# Shaping a minibinder against L-threonylcarbamoyladenylate synthase

A leucine on a surface helix offers a hydrophobic foothold in a largely polar site on our target, L-threonylcarbamoyladenylate synthase from Bacteroidota. We start from a helical minibinder of 65 residues. All structures and binding effects here come from computation, not experiment.

Target sequence: MLKILTQKNFLKTSLMPTKVYSKKLLSKELNTLIDDLNNGGIIIYPTETIWAIGCKSTLKKSVERIYSIKNRSETSPFINIIDSYLNISKYVHNIDSEIIRIAREIDNPPTVIYPNCKKEFNYLSNAKNEIAFRVTPNKQIIEIINELNAPLISTSANISGDDFPTDFNNISSSILNAVDVILKFEIESSGKPSSIMKIKNGEIEYLRK

Starting binder: MEEIRKYLKKNADEDDAEEILEYIEKAKKKPPKQRKEKAEIAIDYLRDQGLANERIFERIREVLK

A model of the two together, with the target as the first chain:
């Protein structure tokens, strides 16, 4: 395929077919997925909790697209999935390593709310300038995030207000038709959303258990 | 890399040492701009833990240069 044709065809045809990856195809074509994400692609992917819609977190327009797809208020920030606790400092000022130490020891990886989100990422934060991260244990998702060198947005694969899907087959056609990429394979999963917490002065404050 | 490993094994709690070493090893495989960024991330993490050692910080920068 011609280099110009591939890029121009994607831009010229707003109805490019959704690309579906098996685990085997993903292992062979990771760079294609990374290119799609870098260009603002919206994906459906499995997580260690539930099926998610995501994009490269550092692309503000892509994040805004997900709010539109979900019919969700931008006052309700998404969770960011990341590959290492150390990389969180790219997005927040003055991270407290005690938060990391406590979060790392929790059996089911929690979503932790961090204060002091950096200004350039405030579209990812709430009104208090707080940003949510979960460090994923899944090696395939870690590899994607590591190659992307940025977090993935994670939000349930449903229209806001609807029940989250229990499996892939329950994801609505409106969601499936709105995304650019589907990572269609199973990973080990709890089947329920993560806990959400703040950690302050060594104490856990649960927002969701 | 041996000097960094020896320092962390002696001075950091085992889980922190393992995570920092793995972070540095993964960073070695990245393009130069990312290596430089990740070196400073690791150094800032160590500094926050009270493990401020400028010789070790220089070694981290050198390994990821």
């Amino acid at each position: 395929m011609l280099k110009i044709l591939t890029q121009k065809n994607f831009l010229k045809t707003s109805l490019m077919p959704t690309k579906v990856y098996s685990k085997k195809l993903l292992s062979k074509e990771l760079n294609t997925l990374i290119d799609d994400l870098n260009n603002g692609g919206i994906i459906i992917y499995p997580t260690e909790t539930i099926w998610a819609i995501g994009c490269k977190s550092t692309l503000k327009k892509s994040v805004e697209r997900i709010y539109s797809i979900k019919n969700r208020s931008e006052t309700s920030p998404f969770i960011n999935i990341i590959d290492s606790y150390l990389n969180i400092s790219k997005y927040v000022h003055n991270i407290d390593s005690e938060i990391i130490r406590i979060a790392r020891e929790i059996d089911n990886p929690p979503t932790v709310i961090y204060p002091n989100c950096k200004k350039e990422f405030n579209y990812l934060s709430n009104a208090k300038n707080e940003i949510a991260f979960r460090v994923t244990p899944n090696k395939q998702i870690i590899e994607i995030i590591n190659e992307l060198n940025a977090p993935l947005i994670s939000t349930s694969a449903n229209i806001s207000g609807d029940d989250f899907p229990t499996d892939f087959n329950n994801i609505s056609s409106s969601i499936l038709n709105a995304v650019d990429v589907i990572l269609k394979f199973e990973i080990e999963s709890s089947g329920k959303p993560s806990s959400i917490m703040k950690i302050k002065n060594g104490e856990i404050e649960y927002l969701r258990k | 890399m041996e000097e960094i490993r020896k320092y962390l094994k002696k001075n950091a709690d085992e889980d922190d040492a393992e995570e920092i070493l793995e972070y540095i090893e993964k960073a070695k495989k990245k393009p130069p701009k990312q290596r430089k960024e990740k070196a400073e991330i690791a150094i800032d993490y160590l500094r926050d833990q009270g493990l401020a050692n400028e010789r070790i910080f220089e070694r981290i920068r050198e390994v990821l240069k």

The leucine is the target's L86, and the binder's E19, Y23, I41 and Y45 gather around it. Each round mutates the best design so far and is compared with it. Throughout, residues numbered up to 65 are the binder's, and those above 80 are the target's.

## Round 1: K30R

K30, in a binder loop, hydrogen-bonds to the target's N146, including its backbone. The predicted effect of K30R on binding is favorable, and we keep it.

R30 packs against N146 and E147, forms a salt bridge with E147 and hydrogen-bonds to its backbone. Arginine's broad guanidinium group probably engages this acidic spot more fully than lysine's single amine.

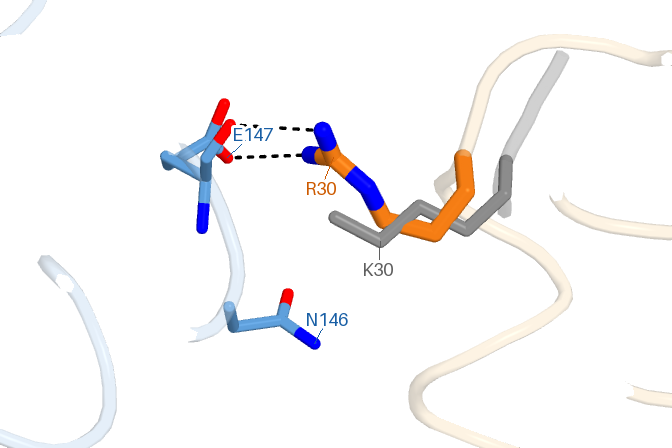
K30R beside target N146 and E147, with the old side chain in gray, the new one in orange and target residues in blue. Only one of the repeated predictions is pictured each time, with dashes for its possible hydrogen bonds; the text goes by what most predictions agree on, which may be fewer bonds.

## Round 2: D15N, K38M and D48Y

D15, on binder helix 2, lies near the like-charged E105. On helix 3, K38 grazes N87 and N149, and D48 grazes I95. These mutations yield a binder predicted to grip far less firmly.

No reliable binding pose emerges. Three charges disappear together, and we cannot tell which change matters.

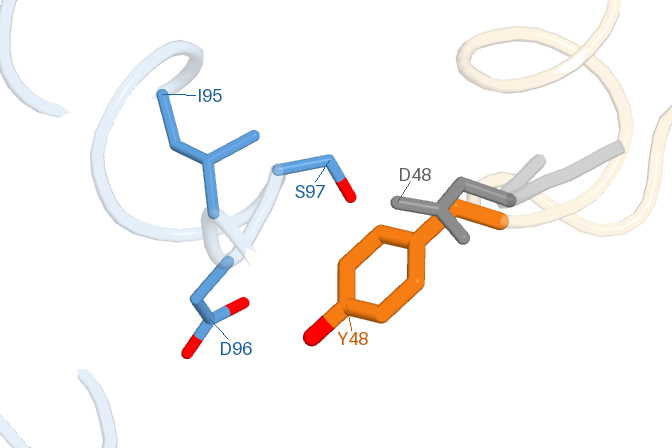
D48Y with target I95, D96 and S97.

## Round 3: R30Q

R30 holds N146 and E147. The R30Q variant is predicted to bind worse.

Q30 only brushes N146, and the salt bridge between binder E37 and target K90 also disappears. Shorter and uncharged, glutamine seems unable to replace arginine's hold on E147.

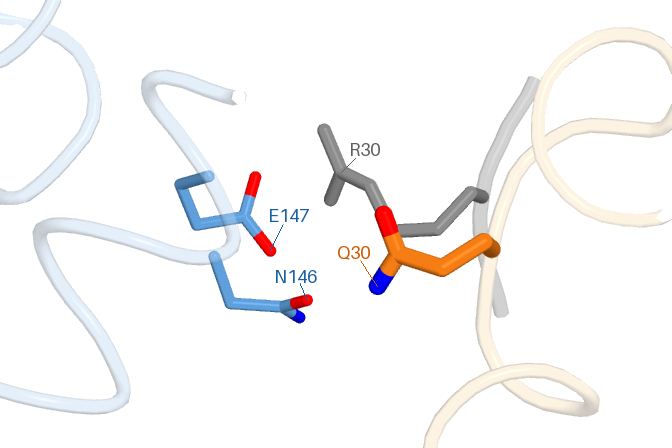
R30Q next to target N146 and E147.

## Round 4: A42V and Y45F

Both positions lie on helix 3, where A42 skims L86 and Y45 rests against L86, S97 and I100. The computed effect of the pair is favorable, and both are carried forward.

V42 still only skims L86, and F45 touches L86 and I100 lightly, so the contacts do not explain the gain. More hydrophobic side chains may suit this patch, but neither mutation is tested alone.

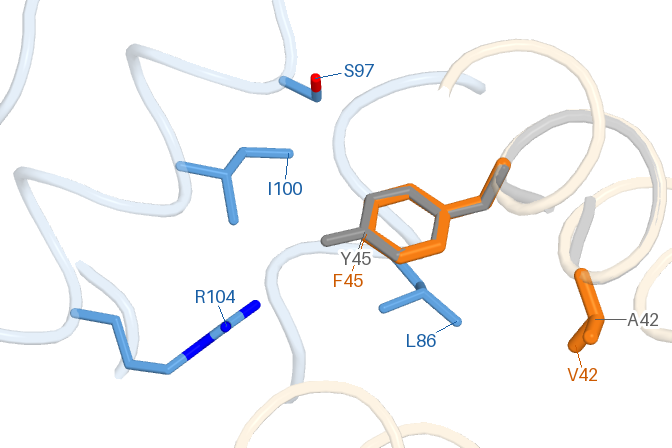
Y45F and A42V near target L86, S97, I100 and R104.

## Round 5: K38H

K38 makes only glancing contact with N87 and N149. K38H yields a binder expected to grip far less firmly.

The variant has no dependable pose, which such light contacts would not suggest. Lysine's charge or flexible reach may matter to this polar area or to the binder's own fold.

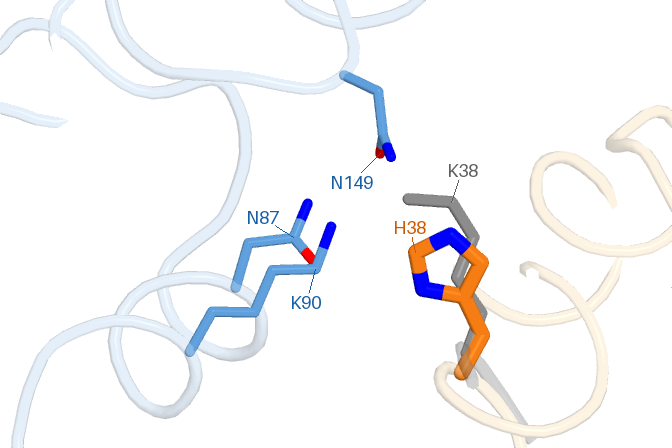
K38H with target N87, K90 and N149.

## Round 6: E19A and I20T

On helix 2, E19 lies against L86 and forms a salt bridge with R104, while I20 hardly reaches L86. The double variant is predicted to bind about as well, and is not adopted.

A19 packs against Y85, T20 stays marginal, and binder F45 settles onto L86. Either the E19 salt bridge contributes little or the new packing offsets its loss.

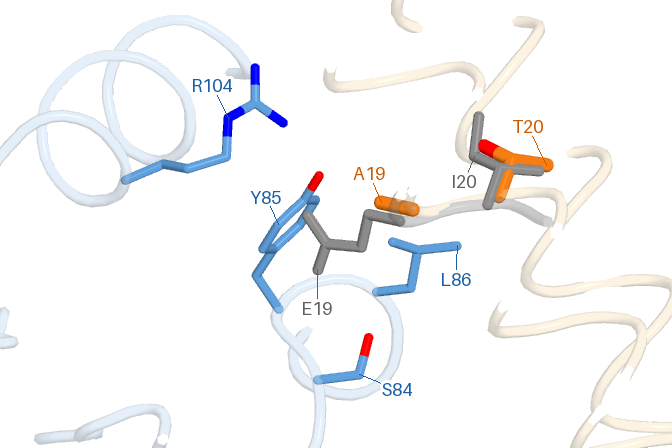
E19A and I20T near target S84, Y85, L86 and R104.

## Round 7: I20T and Q34R

I20 sits at the fringe of L86, and Q34, on helix 3, leans on N149. The modelled effect of these mutations is strongly detrimental.

R34 keeps the N149 contact and hydrogen-bonds to the backbones of N146 and E147. Binder E37 gains a bond to N149, and F45 packs against L86. However, R30 loses its packing on N146 and E147 and its backbone bond to E147. The two arginines appear to compete, though T20 could also contribute.

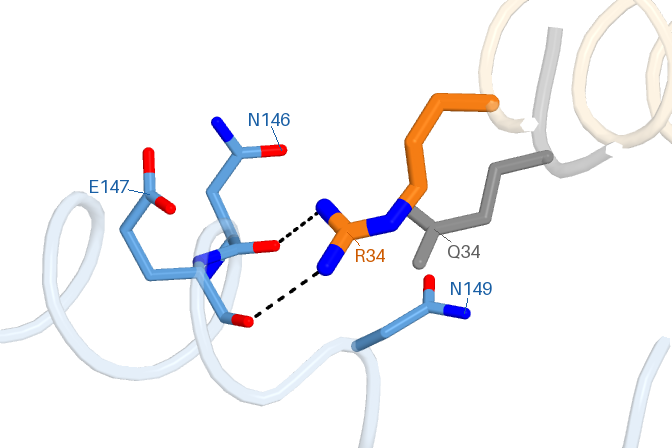
Q34R beside target N146, E147 and N149.

## Round 8: K9E, E19Y and R30N

K9, on helix 1, has no lasting target contact. E19 touches L86 and R104, and R30 holds N146 and E147. The three mutations yield a binder predicted to grip more firmly, and all are kept.

Y19 packs against Y85, L86 and R104 and hydrogen-bonds to S84 and the Y85 backbone. The backbone of binder D15 gains a bond to R104, and F45 packs against L86. E9 stays out of contact, while N30 only hydrogen-bonds to N146. Tyrosine, pairing a broad ring with a hydroxyl, plausibly outweighs the loss of the E147 contacts, although its effect is not isolated.

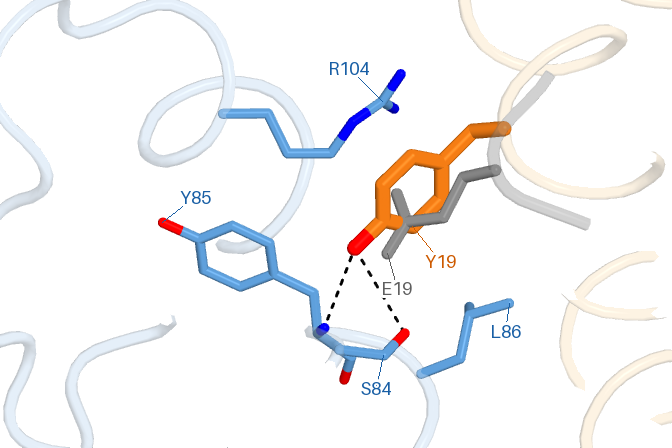
E19Y among target S84, Y85, L86 and R104.

## Round 9: D15A, N30R and D48E

D15 bonds to R104 through its backbone, N30 bonds to N146, and D48 just brushes I95. This variant is predicted to bind better and becomes the best design so far.

A15 keeps the backbone bond, which needs no particular side chain. R30 regains the salt bridge to E147, along with packing and backbone bonds at N146 and E147. The longer E48 hydrogen-bonds to S97, despite approaching the like-charged D96. Earlier rounds make arginine a likely contributor, but the credit may be shared.

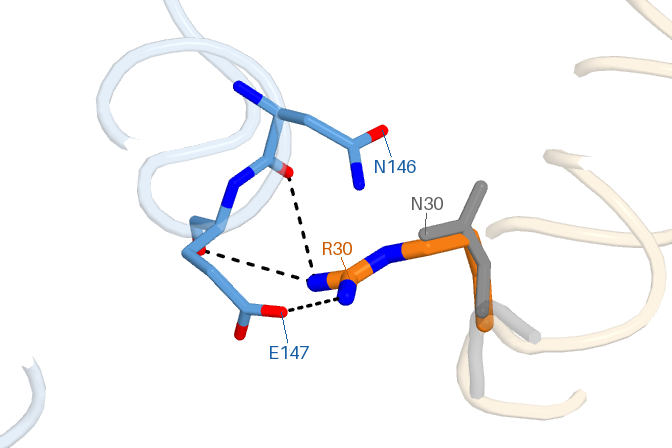
N30R with target N146 and E147.

## Round 10: I20T, Q34R and I41V

I20 now has no stable target contact, Q34 rests on N149, and I41, on helix 3, packs against L86 and K90. The predicted effect on binding is severely detrimental.

No convincing pose is found. Valine's missing carbon could loosen the packing around L86, but the other two mutations have already fared badly together.

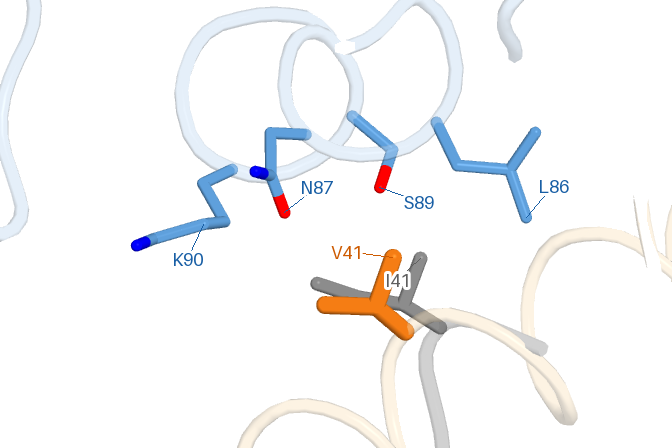
I41V near target L86, N87, S89 and K90.

## Round 11: Q34R

Q34 packs against N149, close to where R30 meets the target. On its own, Q34R yields a binder expected to grip much less firmly.

R34 again reaches the backbones of N146 and E147, and R30 again loses its packing and backbone bond at E147. Binder Q49 trades its hydrogen bond to R101 for packing on S97. This single mutation supports the idea of competition: new bonds can displace more valuable ones.

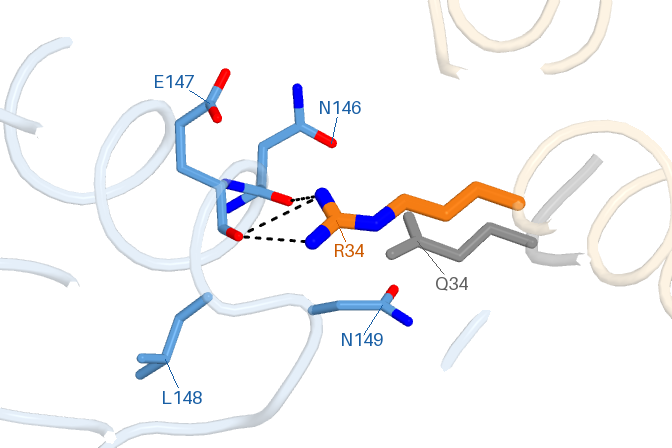
Q34R with target N146, E147, L148 and N149.

## Round 12: Q34R, K38A and I43P

Along helix 3, Q34 touches N149, K38 now hydrogen-bonds to N87, and I43 makes no persistent target contact. The variant is predicted to bind far worse.

R34 packs against N149 and bonds to it, while A38 and P43 hold nothing. R30 once more loses packing and a backbone bond at E147, and binder E37 stops packing against K90. Proline may distort the helix, but Q34R could account for the decline by itself.

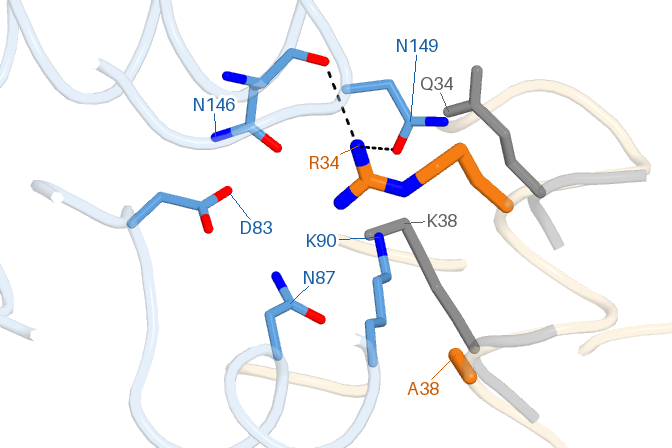
Q34R and K38A near target D83, N87, K90, N146 and N149.

## Round 13: R30Y, Q34N and E48K

R30 holds N146 and E147, Q34 lies against N149, and E48 bonds to S97 near D96. The computed effect of these mutations is strongly detrimental.

The variant lacks a trustworthy pose. Lysine might seem a good partner for D96, but any benefit is hidden here. Tyrosine cannot form the E147 salt bridge, which is one possible cause.

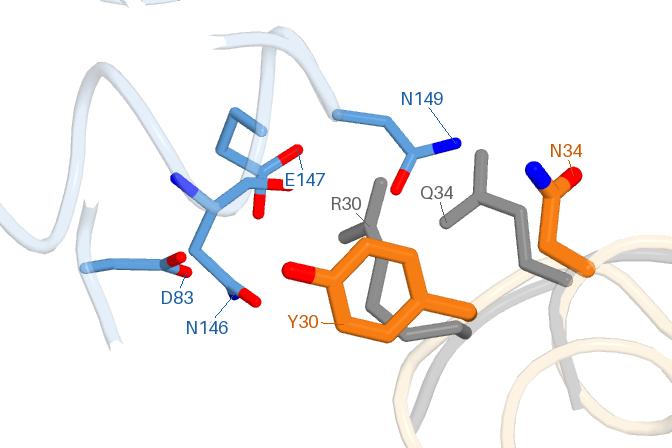
R30Y and Q34N, with the variant laid onto the earlier design's pose, near target D83, N146, E147 and N149.

## Round 14: A15G, Y19K and E37A

The A15 backbone bonds to R104, and Y19 spans S84, Y85, L86 and R104. E37, on helix 3, packs against K90 and forms a salt bridge with it. These mutations yield a binder predicted to grip far less firmly.

Again the pose is unresolved. Glycine can weaken a helix, K19 would replace a ring with a positive charge beside R104, and alanine cannot pair with K90. Any of these could be responsible.

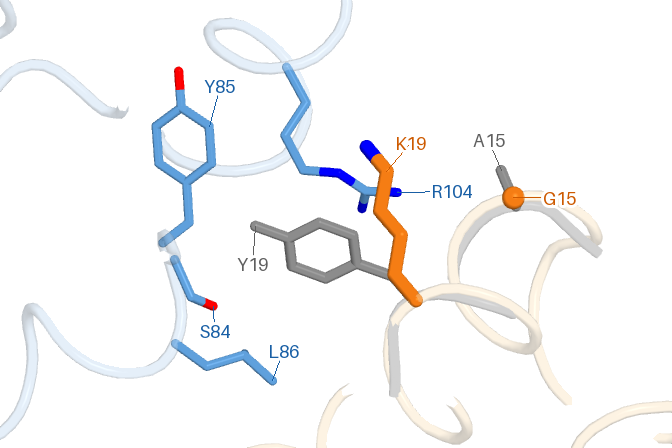
Y19K and A15G, with the variant laid onto the earlier design's pose, near target S84, Y85, L86 and R104.

## Round 15: R30K

R30 packs against N146 and E147, bonds to their backbones and pairs with the charge of E147. The R30K variant is predicted to bind much worse.

K30 bonds only to N146, and binder Q49 loses its bond to R101. Since the charge is unchanged, arginine's reach and hydrogen-bonding geometry probably make the difference, as round 1 suggested.

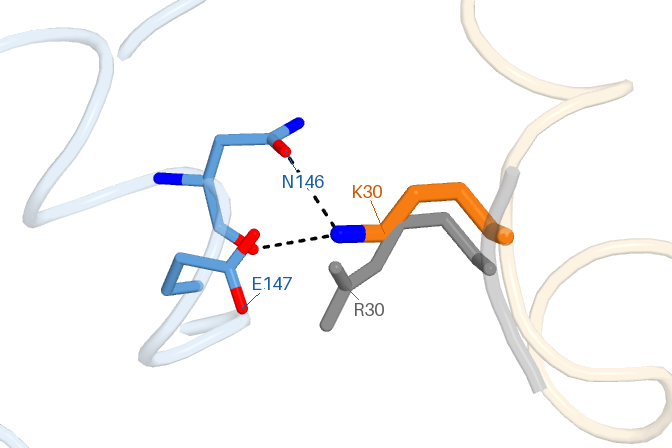
R30K beside target N146 and E147.

## Round 16: R30K, K38S and E48Y

R30 engages N146 and E147, while K38 bonds to N87 and E48 to S97. The modelled effect of the three mutations is heavily detrimental.

K30 retains only a bond to the N146 backbone, S38 loses touch with the target, and Y48 merely grazes N94. A new salt bridge between binder D13 and target R101 does not compensate. R30K alone is costly, so the other mutations cannot be judged separately.

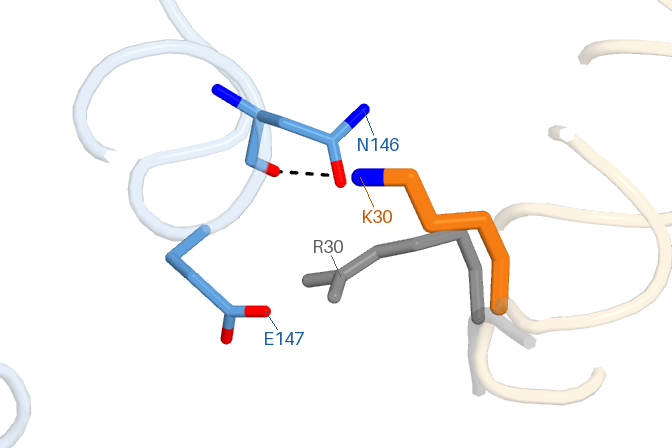
R30K with target N146 and E147.

## The resulting design

The best design overall comes from round 9. It carries K9E, D15A, E19Y, K30R, A42V, Y45F and D48E, has a confidently modelled interface, and is predicted to bind far better than the starting binder.

Final binder: MEEIRKYLEKNADEADAEYILEYIEKAKKRPPKQRKEKAEIVIDFLREQGLANERIFERIREVLK

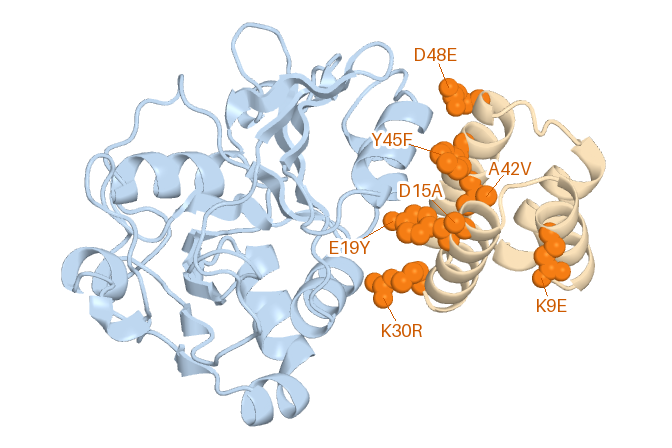
The whole final complex, with the target in pale blue, the binder in pale orange and side chains that differ from the start as orange spheres.

## What this target wants from a binder

The predictions favor aromatic and hydrophobic side chains around the target's L86, supplied by binder Y19, Y23, I41 and F45. The tyrosines also reach polar neighbors, with Y19 bonding to S84 and the Y85 backbone, and Y23 to N87.

The clearest preference is for arginine at binder position 30, facing N146 and E147, where lysine and glutamine each do worse. Nearby, the predictions favor keeping Q34 against N149 and K38 toward N87.

Polar partners complete the modelled interface, though their individual worth is mostly untested. Binder D16 pairs with R101 and R104, and E37 with K90, while E48 bonds to S97 and Q49 to R101. Position 15 meets R104 through its backbone, and alanine suffices there.

The predictions argue against histidine at 38 and against arginine at 34, which seems to crowd R30. Designs that shorten I41, put proline or glycine in a helix, or place lysine at 19 also fare badly, though only in combinations that leave the cause uncertain.